# A minibinder against a Ligilactobacillus saerimneri phage protein

The binder covered a largely helical surface of a phage protein from Ligilactobacillus saerimneri, where a long, mostly nonpolar strip lay beside a more polar patch. All structures were models, and every gain or loss in binding was computed rather than measured.

Target sequence: MAINLDERLNKTLTFTIGEKDYELAYSDDLVKETSNVMLSLADMQKQAEKISEKDTDEMSIEEQVKYVNNSIDKIHNAYVTALDNILGAGEGERLYNYYDHSTNRLATILDLLNEELQNAQKKQHVNRKQRRQAKYKSNQRD

Starting binder, 78 residues: MSKEDEEKREKFEALMLILEIRAEELEEMKKEEGDDRDDFDEDTRRRFFFVNIQVSLVRKLLRIAKKIIDYLDDEEED

Backbone model:
Amino acid sequence: MAINLDERLNKTLTFTIGEKDYELAYSDDLVKETSNVMLSLADMQKQAEKISEKDTDEMSIEEQVKYVNNSIDKIHNAYVTALDNILGAGEGERLYNYYDHSTNRLATILDLLNEELQNAQKKQHVNRKQRRQAKYKSNQRD
Amino acid sequence: MSKEDEEKREKFEALMLILEIRAEELEEMKKEEGDDRDDFDEDTRRRFFFVNIQVSLVRKLLRIAKKIIDYLDDEEED
């Protein structure tokens, strides 16, 4: 009896987002775009730490407002770019408009995509490990 | 309150709502992953690190937005 590797390798999930269907698999593009958002947010966090500790008393209220607004814009742009690259050109902005200009909804979409696709991959990986080894997690080391 | 101040308040109220919802989601994700970081596989470790960066950034932005709101409230009380 032949093992059908295409069935295991070509498995996709269908997502309905903003009234449009997307057929997606866990892919290098998802990992890459998630990593790009993570790196952008990490850079913003590092800059925020520098300002919060030493420059807060030196910043005017107008400068603080501008910093917060620019940070929101950067977060927005990071998620729109990632969704464009994952779902297709223009899809990040379409979903932003569909969800009433909510960057939080875009971030939630990306997180849900990662969760569902990663969980599908984890279930496949866990099943293979369970067949070959007992649960070694209770031993904390091997 | 000036039009500029009212616009700032509206933006920061929207920001606070977004940040509160995001923080609640991130705390829920942390409970699901547990706290034993040495047992994480590479994908889980990356997701946990990503969630923690978002929590840290969101909390700092929220703290700054709260300072601005407090400043605006102090002006109204005068």

The binder's second helix made most of the contacts. Its F49, F50, I53 and L57 covered the area around target M38 and L41, while L61, I64, I68 and Y71 followed the strip from target S71 to I61. From the first helix, F12 met target V65 and V68, and R22 formed a salt bridge with target D111.

Each variant was built on and compared with the template, the best design so far, which was initially the starting binder. All replacements were in the binder.

## Variant 1

R47->W + I53->P + I64->L scored below the template. The binder could not be placed reliably. I53 had rested against target L41 and A42, and I64 against target Y67 and V68, while R47 was peripheral. Proline cannot donate a backbone hydrogen bond, so disruption of the second helix was a plausible cause.

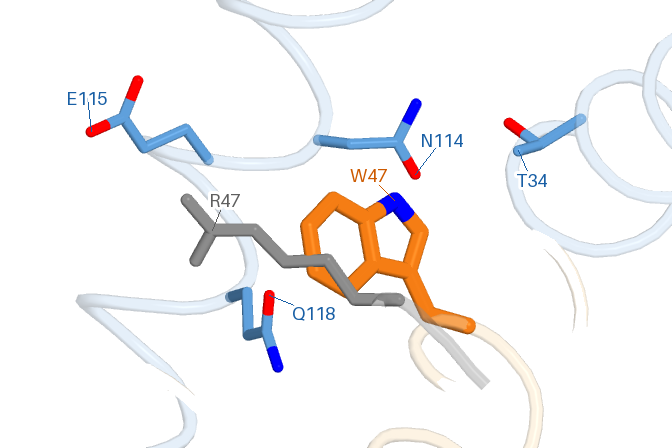
R47->W near target E115 and Q118, with the old side chain gray, the new one orange and target residues blue. Here and below, any dashes link polar atoms that lie close in one sampled model; a bond that most other predictions lack is treated as absent in the text.

## Variant 2

R22->N + R47->F + I68->L ranked lower, leaving the binding mode uncertain. Asparagine, short and neutral, could not reproduce the salt bridge from R22 to target D111. Leucine also moved the side-chain branch where I68 had met target Q64 and V65. Either might have mattered.

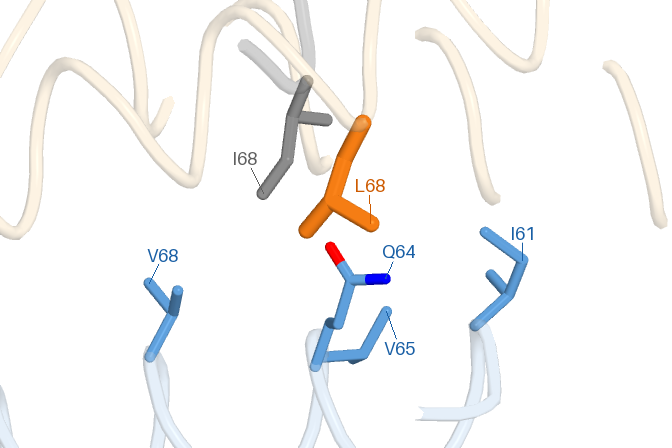
I68->L with target I61, Q64, V65 and V68.

## Variant 3

Predicted affinity was lower for I21->D + F50->G + S56->K, and no dependable complex emerged. The F50 ring had covered target V37, M38 and L41. Glycine removed that cover and tends to weaken helices, making it a likelier cause than the new charges near target N104 and Q45.

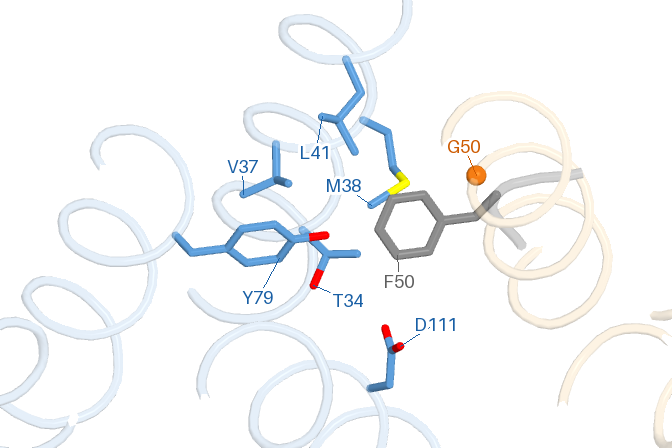
F50->G with target V37, M38, L41 and Y79.

## Variant 4

I21->T + T44->D + Y71->W was computed to be unfavorable. Of the original residues, only Y71 had a substantial contact, with target I61. The larger tryptophan may have fitted poorly there, but the model was too uncertain to tell.

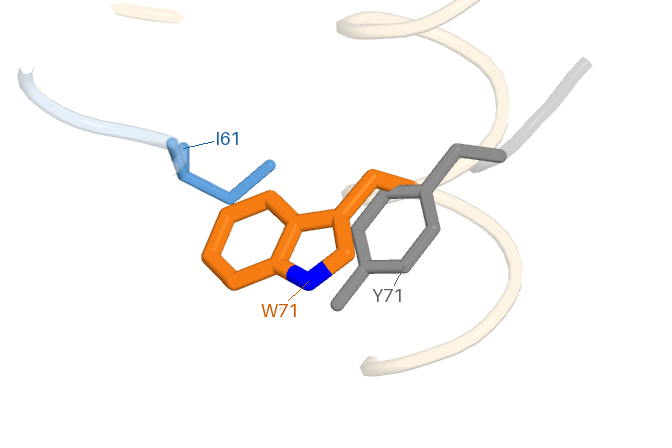
Y71->W beside target I61.

## Variant 5

R46->L + F50->L + L61->M ranked below the template, without a trustworthy placement. R46 had only grazed target M38, whereas F50 covered target V37, M38 and L41, and L61 met target S71. Both of the latter stayed nonpolar, suggesting that shape mattered as well as hydrophobicity.

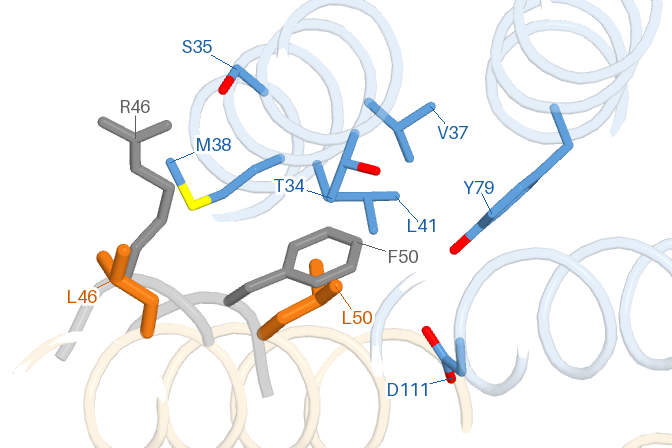
F50->L and R46->L with target S35, V37, M38 and L41.

## Variant 6

R37->N + K60->F + I64->L scored above the template and replaced it. K60 had met only target A48, but phenylalanine also reached target I51 and Y67, plausibly burying more nonpolar surface. L64 kept target Y67 and V68 and added T56, while loop position 37 made no lasting contact. The return of I64->L suggested that it had not been the main problem in variant 1.

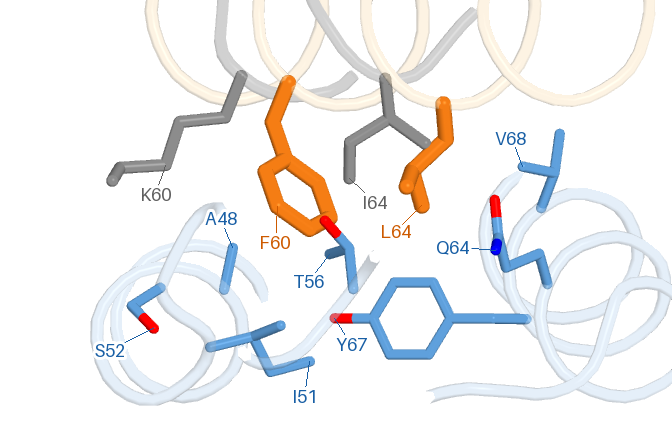
I64->L and K60->F with target A48, I51, T56, Y67 and V68.

## Variant 7

Predicted affinity rose with F12->W + D43->P + K67->N, which became the template. W12 presented a broader ring to the same target V65 and V68. P43 stayed against target Q118 but lost a salt bridge to target K122. N67 traded a hydrogen bond to target T56 and a salt bridge to target D57 for a hydrogen bond to target Q64.

Elsewhere, binder S56 gained a hydrogen bond to target Q45, and binder L64 reached target Q64. The lost salt bridges were evidently dispensable in this combination.

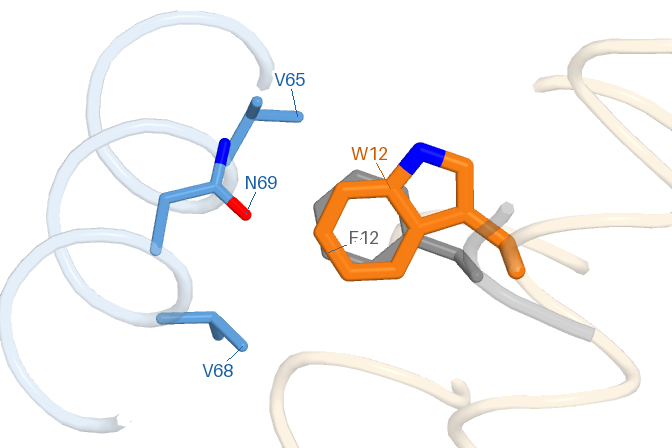
F12->W with target V65, V68 and N69.

## Variant 8

R63->E + I68->L + Y71->L scored far below the template, with no convincing bound arrangement. Position 63, which had hydrogen-bonded to target T56, reversed its charge. The side chains facing target Q64, V65 and I61 also changed shape, possibly loosening this end of the interface.

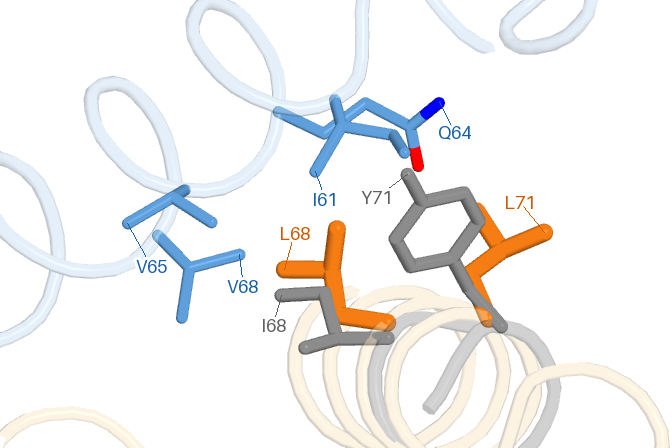
I68->L and Y71->L with target I61, Q64, V65 and V68.

## Variant 9

L19->I + L61->I + I68->T ranked much lower and could not be positioned with confidence. L19 had been marginal, but L61 had lain against target Y67, V68 and S71. Isoleucine's branch near the backbone may have spoiled that fit, and threonine brought a hydroxyl to where I68 had met nonpolar target V65.

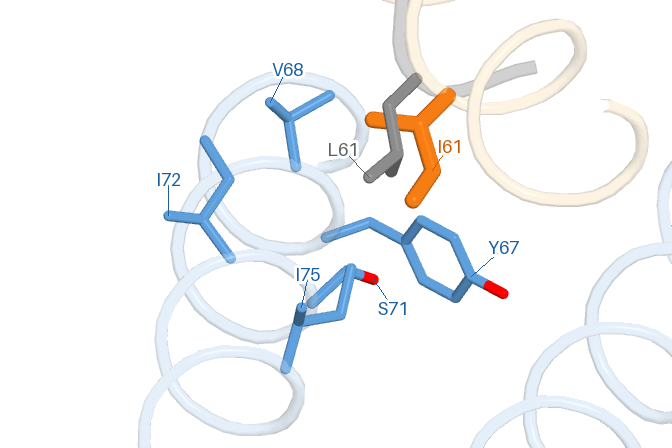
L61->I with target Y67, V68 and S71.

## Variant 10

R22->L + E25->Y + P43->H was computed to be strongly unfavorable. R22 had hydrogen-bonded to target N104, which leucine's side chain cannot do. E25 had only brushed that residue, and P43 had leaned on target Q118. Without a reliable model, the effects could not be separated.

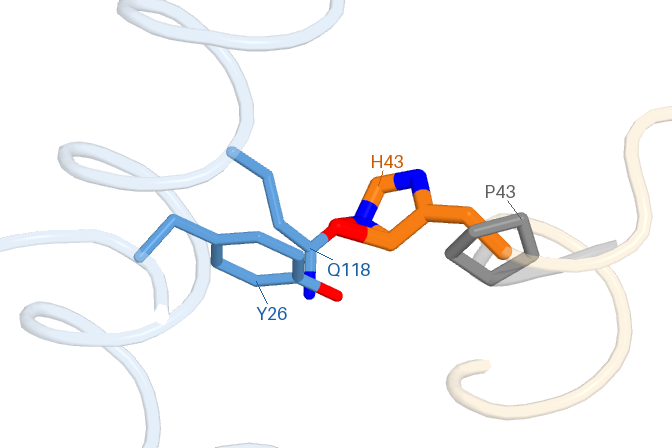
P43->H with target Y26 and Q118.

## Variant 11

For K30->I + F50->A + L64->I, predicted affinity was far lower and the binder's position unresolved. K30 had made no lasting contact. Alanine probably left a gap over target V37, M38 and L41, and reverting position 64 may have disturbed its fit among target T56, Q64, Y67 and V68.

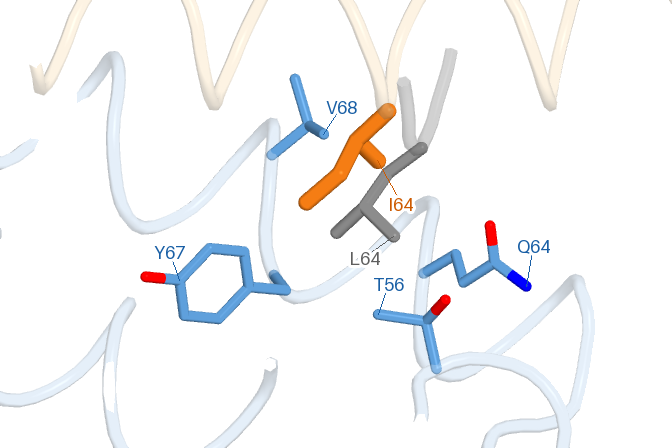
L64->I with target T56, Q64, Y67 and V68.

## Variant 12

L15->I + E28->D + R47->W ranked higher and was carried forward. R47 had merely skirted target D111 and E115, whereas W47 settled against target Q118. I15 lightly touched target V68 and I72, and position 28 stayed off the interface. Binder R46 also gained a hydrogen bond to target S35. The new ring contact may have helped, which pointed further toward the proline as the trouble in variant 1.

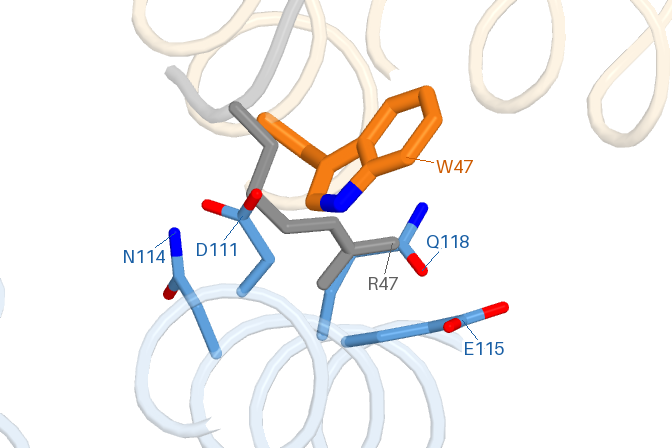
R47->W with target D111, N114, E115 and Q118.

## Variant 13

R22->K + F49->M + F60->M scored well below the template, and no credible complex was obtained. Lysine kept the charge but lacked the flat, multiply hydrogen-bonding group that arginine had offered target D111. Flexible methionines replaced the rings over target M38 and among target A48, I51, T56 and Y67, perhaps covering those surfaces less well.

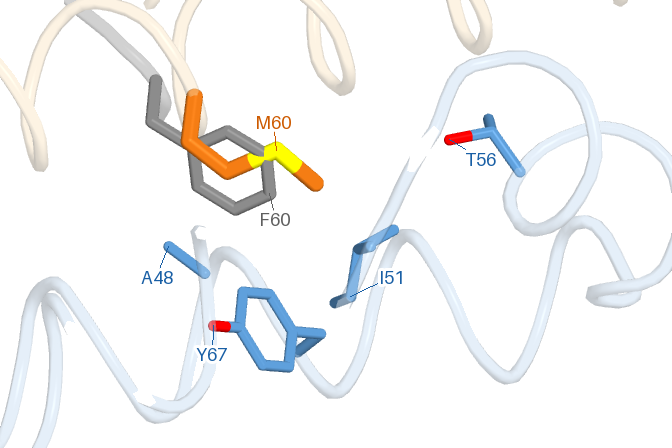
F60->M with target A48, I51, T56 and Y67.

## Variant 14

I21->L + A65->Y + I68->V ranked far lower, with the binding mode again in doubt. I21 had been peripheral. Valine shortened the side chain facing target Q64 and V65, while tyrosine added bulk at a position with no steady contact. A gap or crowding could each have been responsible.

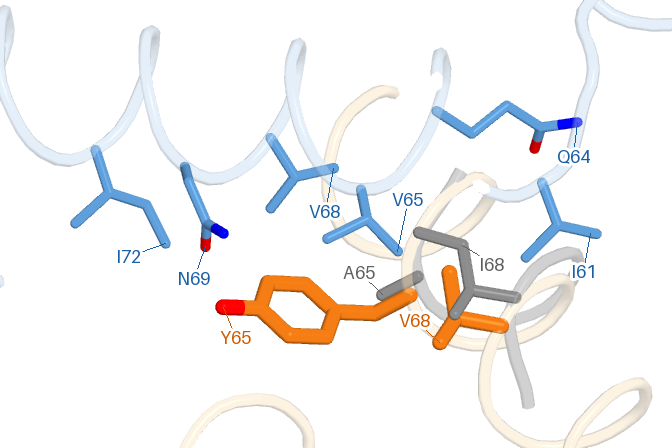
I68->V and A65->Y with target Q64, V65, V68 and N69.

## Variant 15

I18->A + L19->F + V51->L was computed to be favorable and became the template. L19 had made no steady contact, but F19 reached target V68 and I72, plausibly extending the nonpolar interface. A18 kept a backbone hydrogen bond to target N104, and position 51 stayed clear of the target. Binder L57 regained target L41, although binder E33 came close to the like-charged target E115.

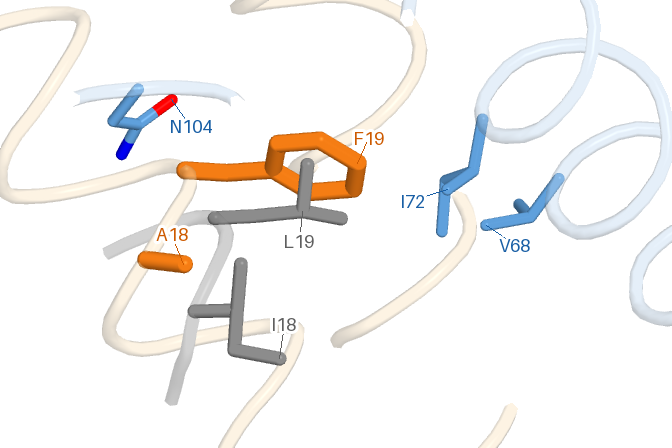
L19->F and I18->A with target V68, I72 and N104.

## Variant 16

Predicted affinity fell sharply with A18->V + P43->F + L64->Y. V18 kept the backbone bond, F43 reached target Q121, Y64 added target M59, and binder L57 met target I75. However, binder F49 lost target M38, binder F60 lost target T56, and binder I68 lost target Q64. The larger side chains may have displaced the second helix, gaining contacts at the expense of established ones.

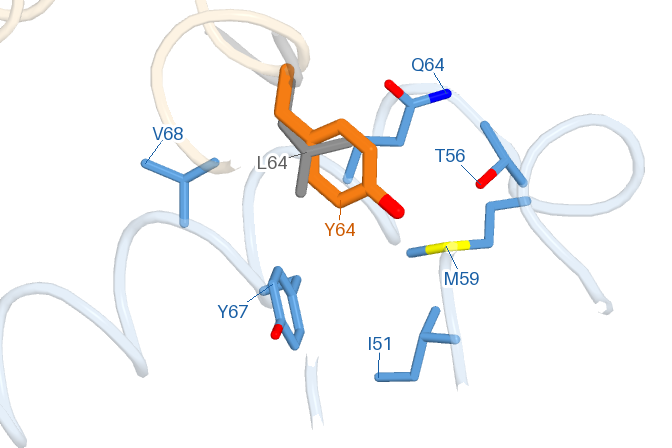
L64->Y with target T56, M59, Q64, Y67 and V68.

## Variant 17

A18->Y + R22->L + M29->N scored far below the template. Y18 lost the backbone bond to target N104. L22 still touched that residue but gave up target A107 and the salt bridge to target D111, and N29 lost methionine's contact with D111.

Binder E25 switched its hydrogen bond from target T108 to N104, and binder S56 lost its bond to target Q45. A weaker hold on the polar patch seemed to outweigh relief of the repulsion between binder E32 and target E115.

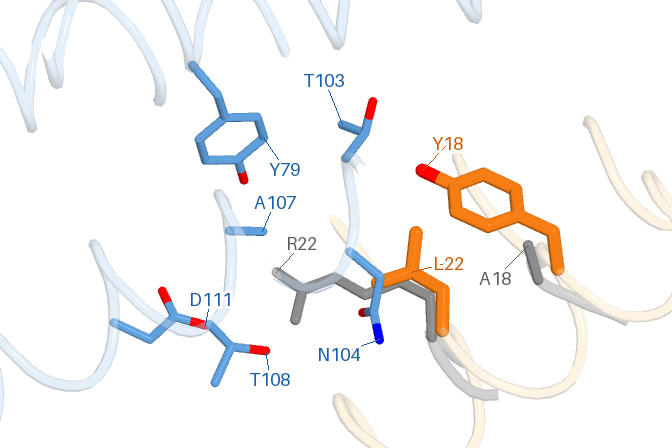
R22->L and A18->Y with target T103, N104, A107 and D111.

## Variant 18

R22->Y + W47->Y + R63->T ranked lower. Y22 preserved contact with target N104 and A107 but not the salt bridge to target D111. Y47 only grazed D111, where W47 had rested, and T63 lost arginine's hydrogen bond to target S52. The bond from binder A18 to target N104 also disappeared. These polar losses offered a likely explanation.

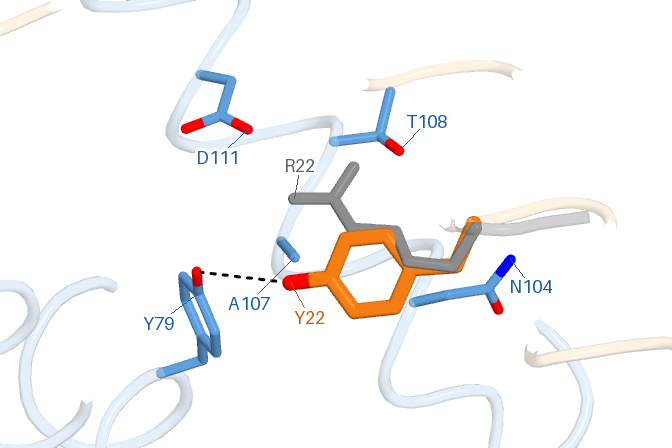
R22->Y with target N104, A107, T108 and D111.

## Variant 19

K11->P + L61->Q + Y71->K was computed to be highly unfavorable. Q61 hydrogen-bonded to target S71 but lost leucine's contacts with target Y67 and V68. K71 retained target I61 and bonded to the backbone of target D57 and M59. P11 made no steady contact and may have distorted the first helix.

Binder T44 gained a bond to target Q118, and binder R63 shifted from target S52 to I51 and E53. Binder F19 lost target V68, and binder F60 lost target T56. The new hydrogen bonds apparently did not compensate for poorer nonpolar packing.

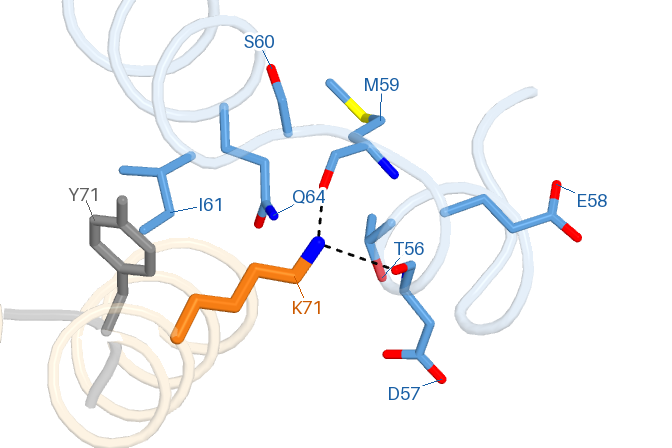
Y71->K with target D57, M59 and I61.

## The best design

Variant 15 was the best overall, combining its own replacements with those of variants 6, 7 and 12. It ranked far above the starting binder, with a confidently predicted interface.

Final sequence: MSKEDEEKREKWEAIMLAFEIRAEELEDMKKEEGDDNDDFDEPTRRWFFFLNIQVSLVRFLLRLAKNIIDYLDDEEED

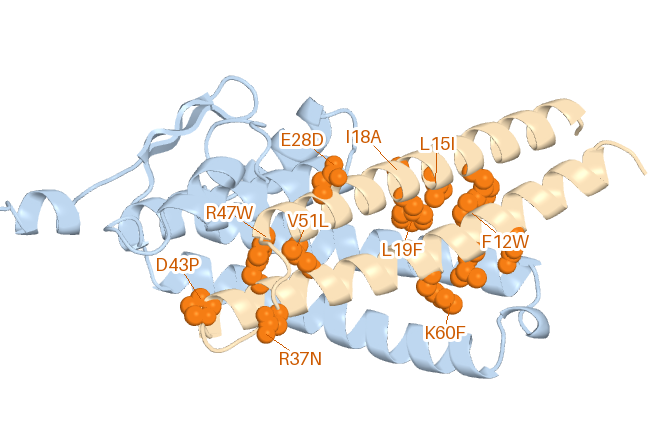
The final complex, with the target pale blue, the binder pale orange and side chains that differ from the start as orange spheres.

## What the target wanted

Because replacements came in groups, individual preferences remained inferences. The predictions favored continuous nonpolar cover from the second helix: binder F49, F50, I53 and L57 around target M38 and L41, then F60, L61 and L64 around target Y67, ending with I68 and Y71 at target V65 and I61. Aromatic rings at binder positions 12 and 19 flanked this strip at target V68.

At the polar patch, they favored arginine at binder position 22 and W47 beside target D111, with a small residue at 18 bonding through its backbone to target N104. Binder R46, Q54, S56, R63 and N67 supplied hydrogen bonds to target S35, Y79, Q45, S52 and Q64, respectively.

The predictions argued against shrinking binder F50, putting a polar residue at 61, enlarging 64 to tyrosine, or introducing proline at 11 or 53, although it was tolerated at 43. Every variant that altered binder R22, L61, I68 or Y71 ranked lower, even when the replacement was chemically similar.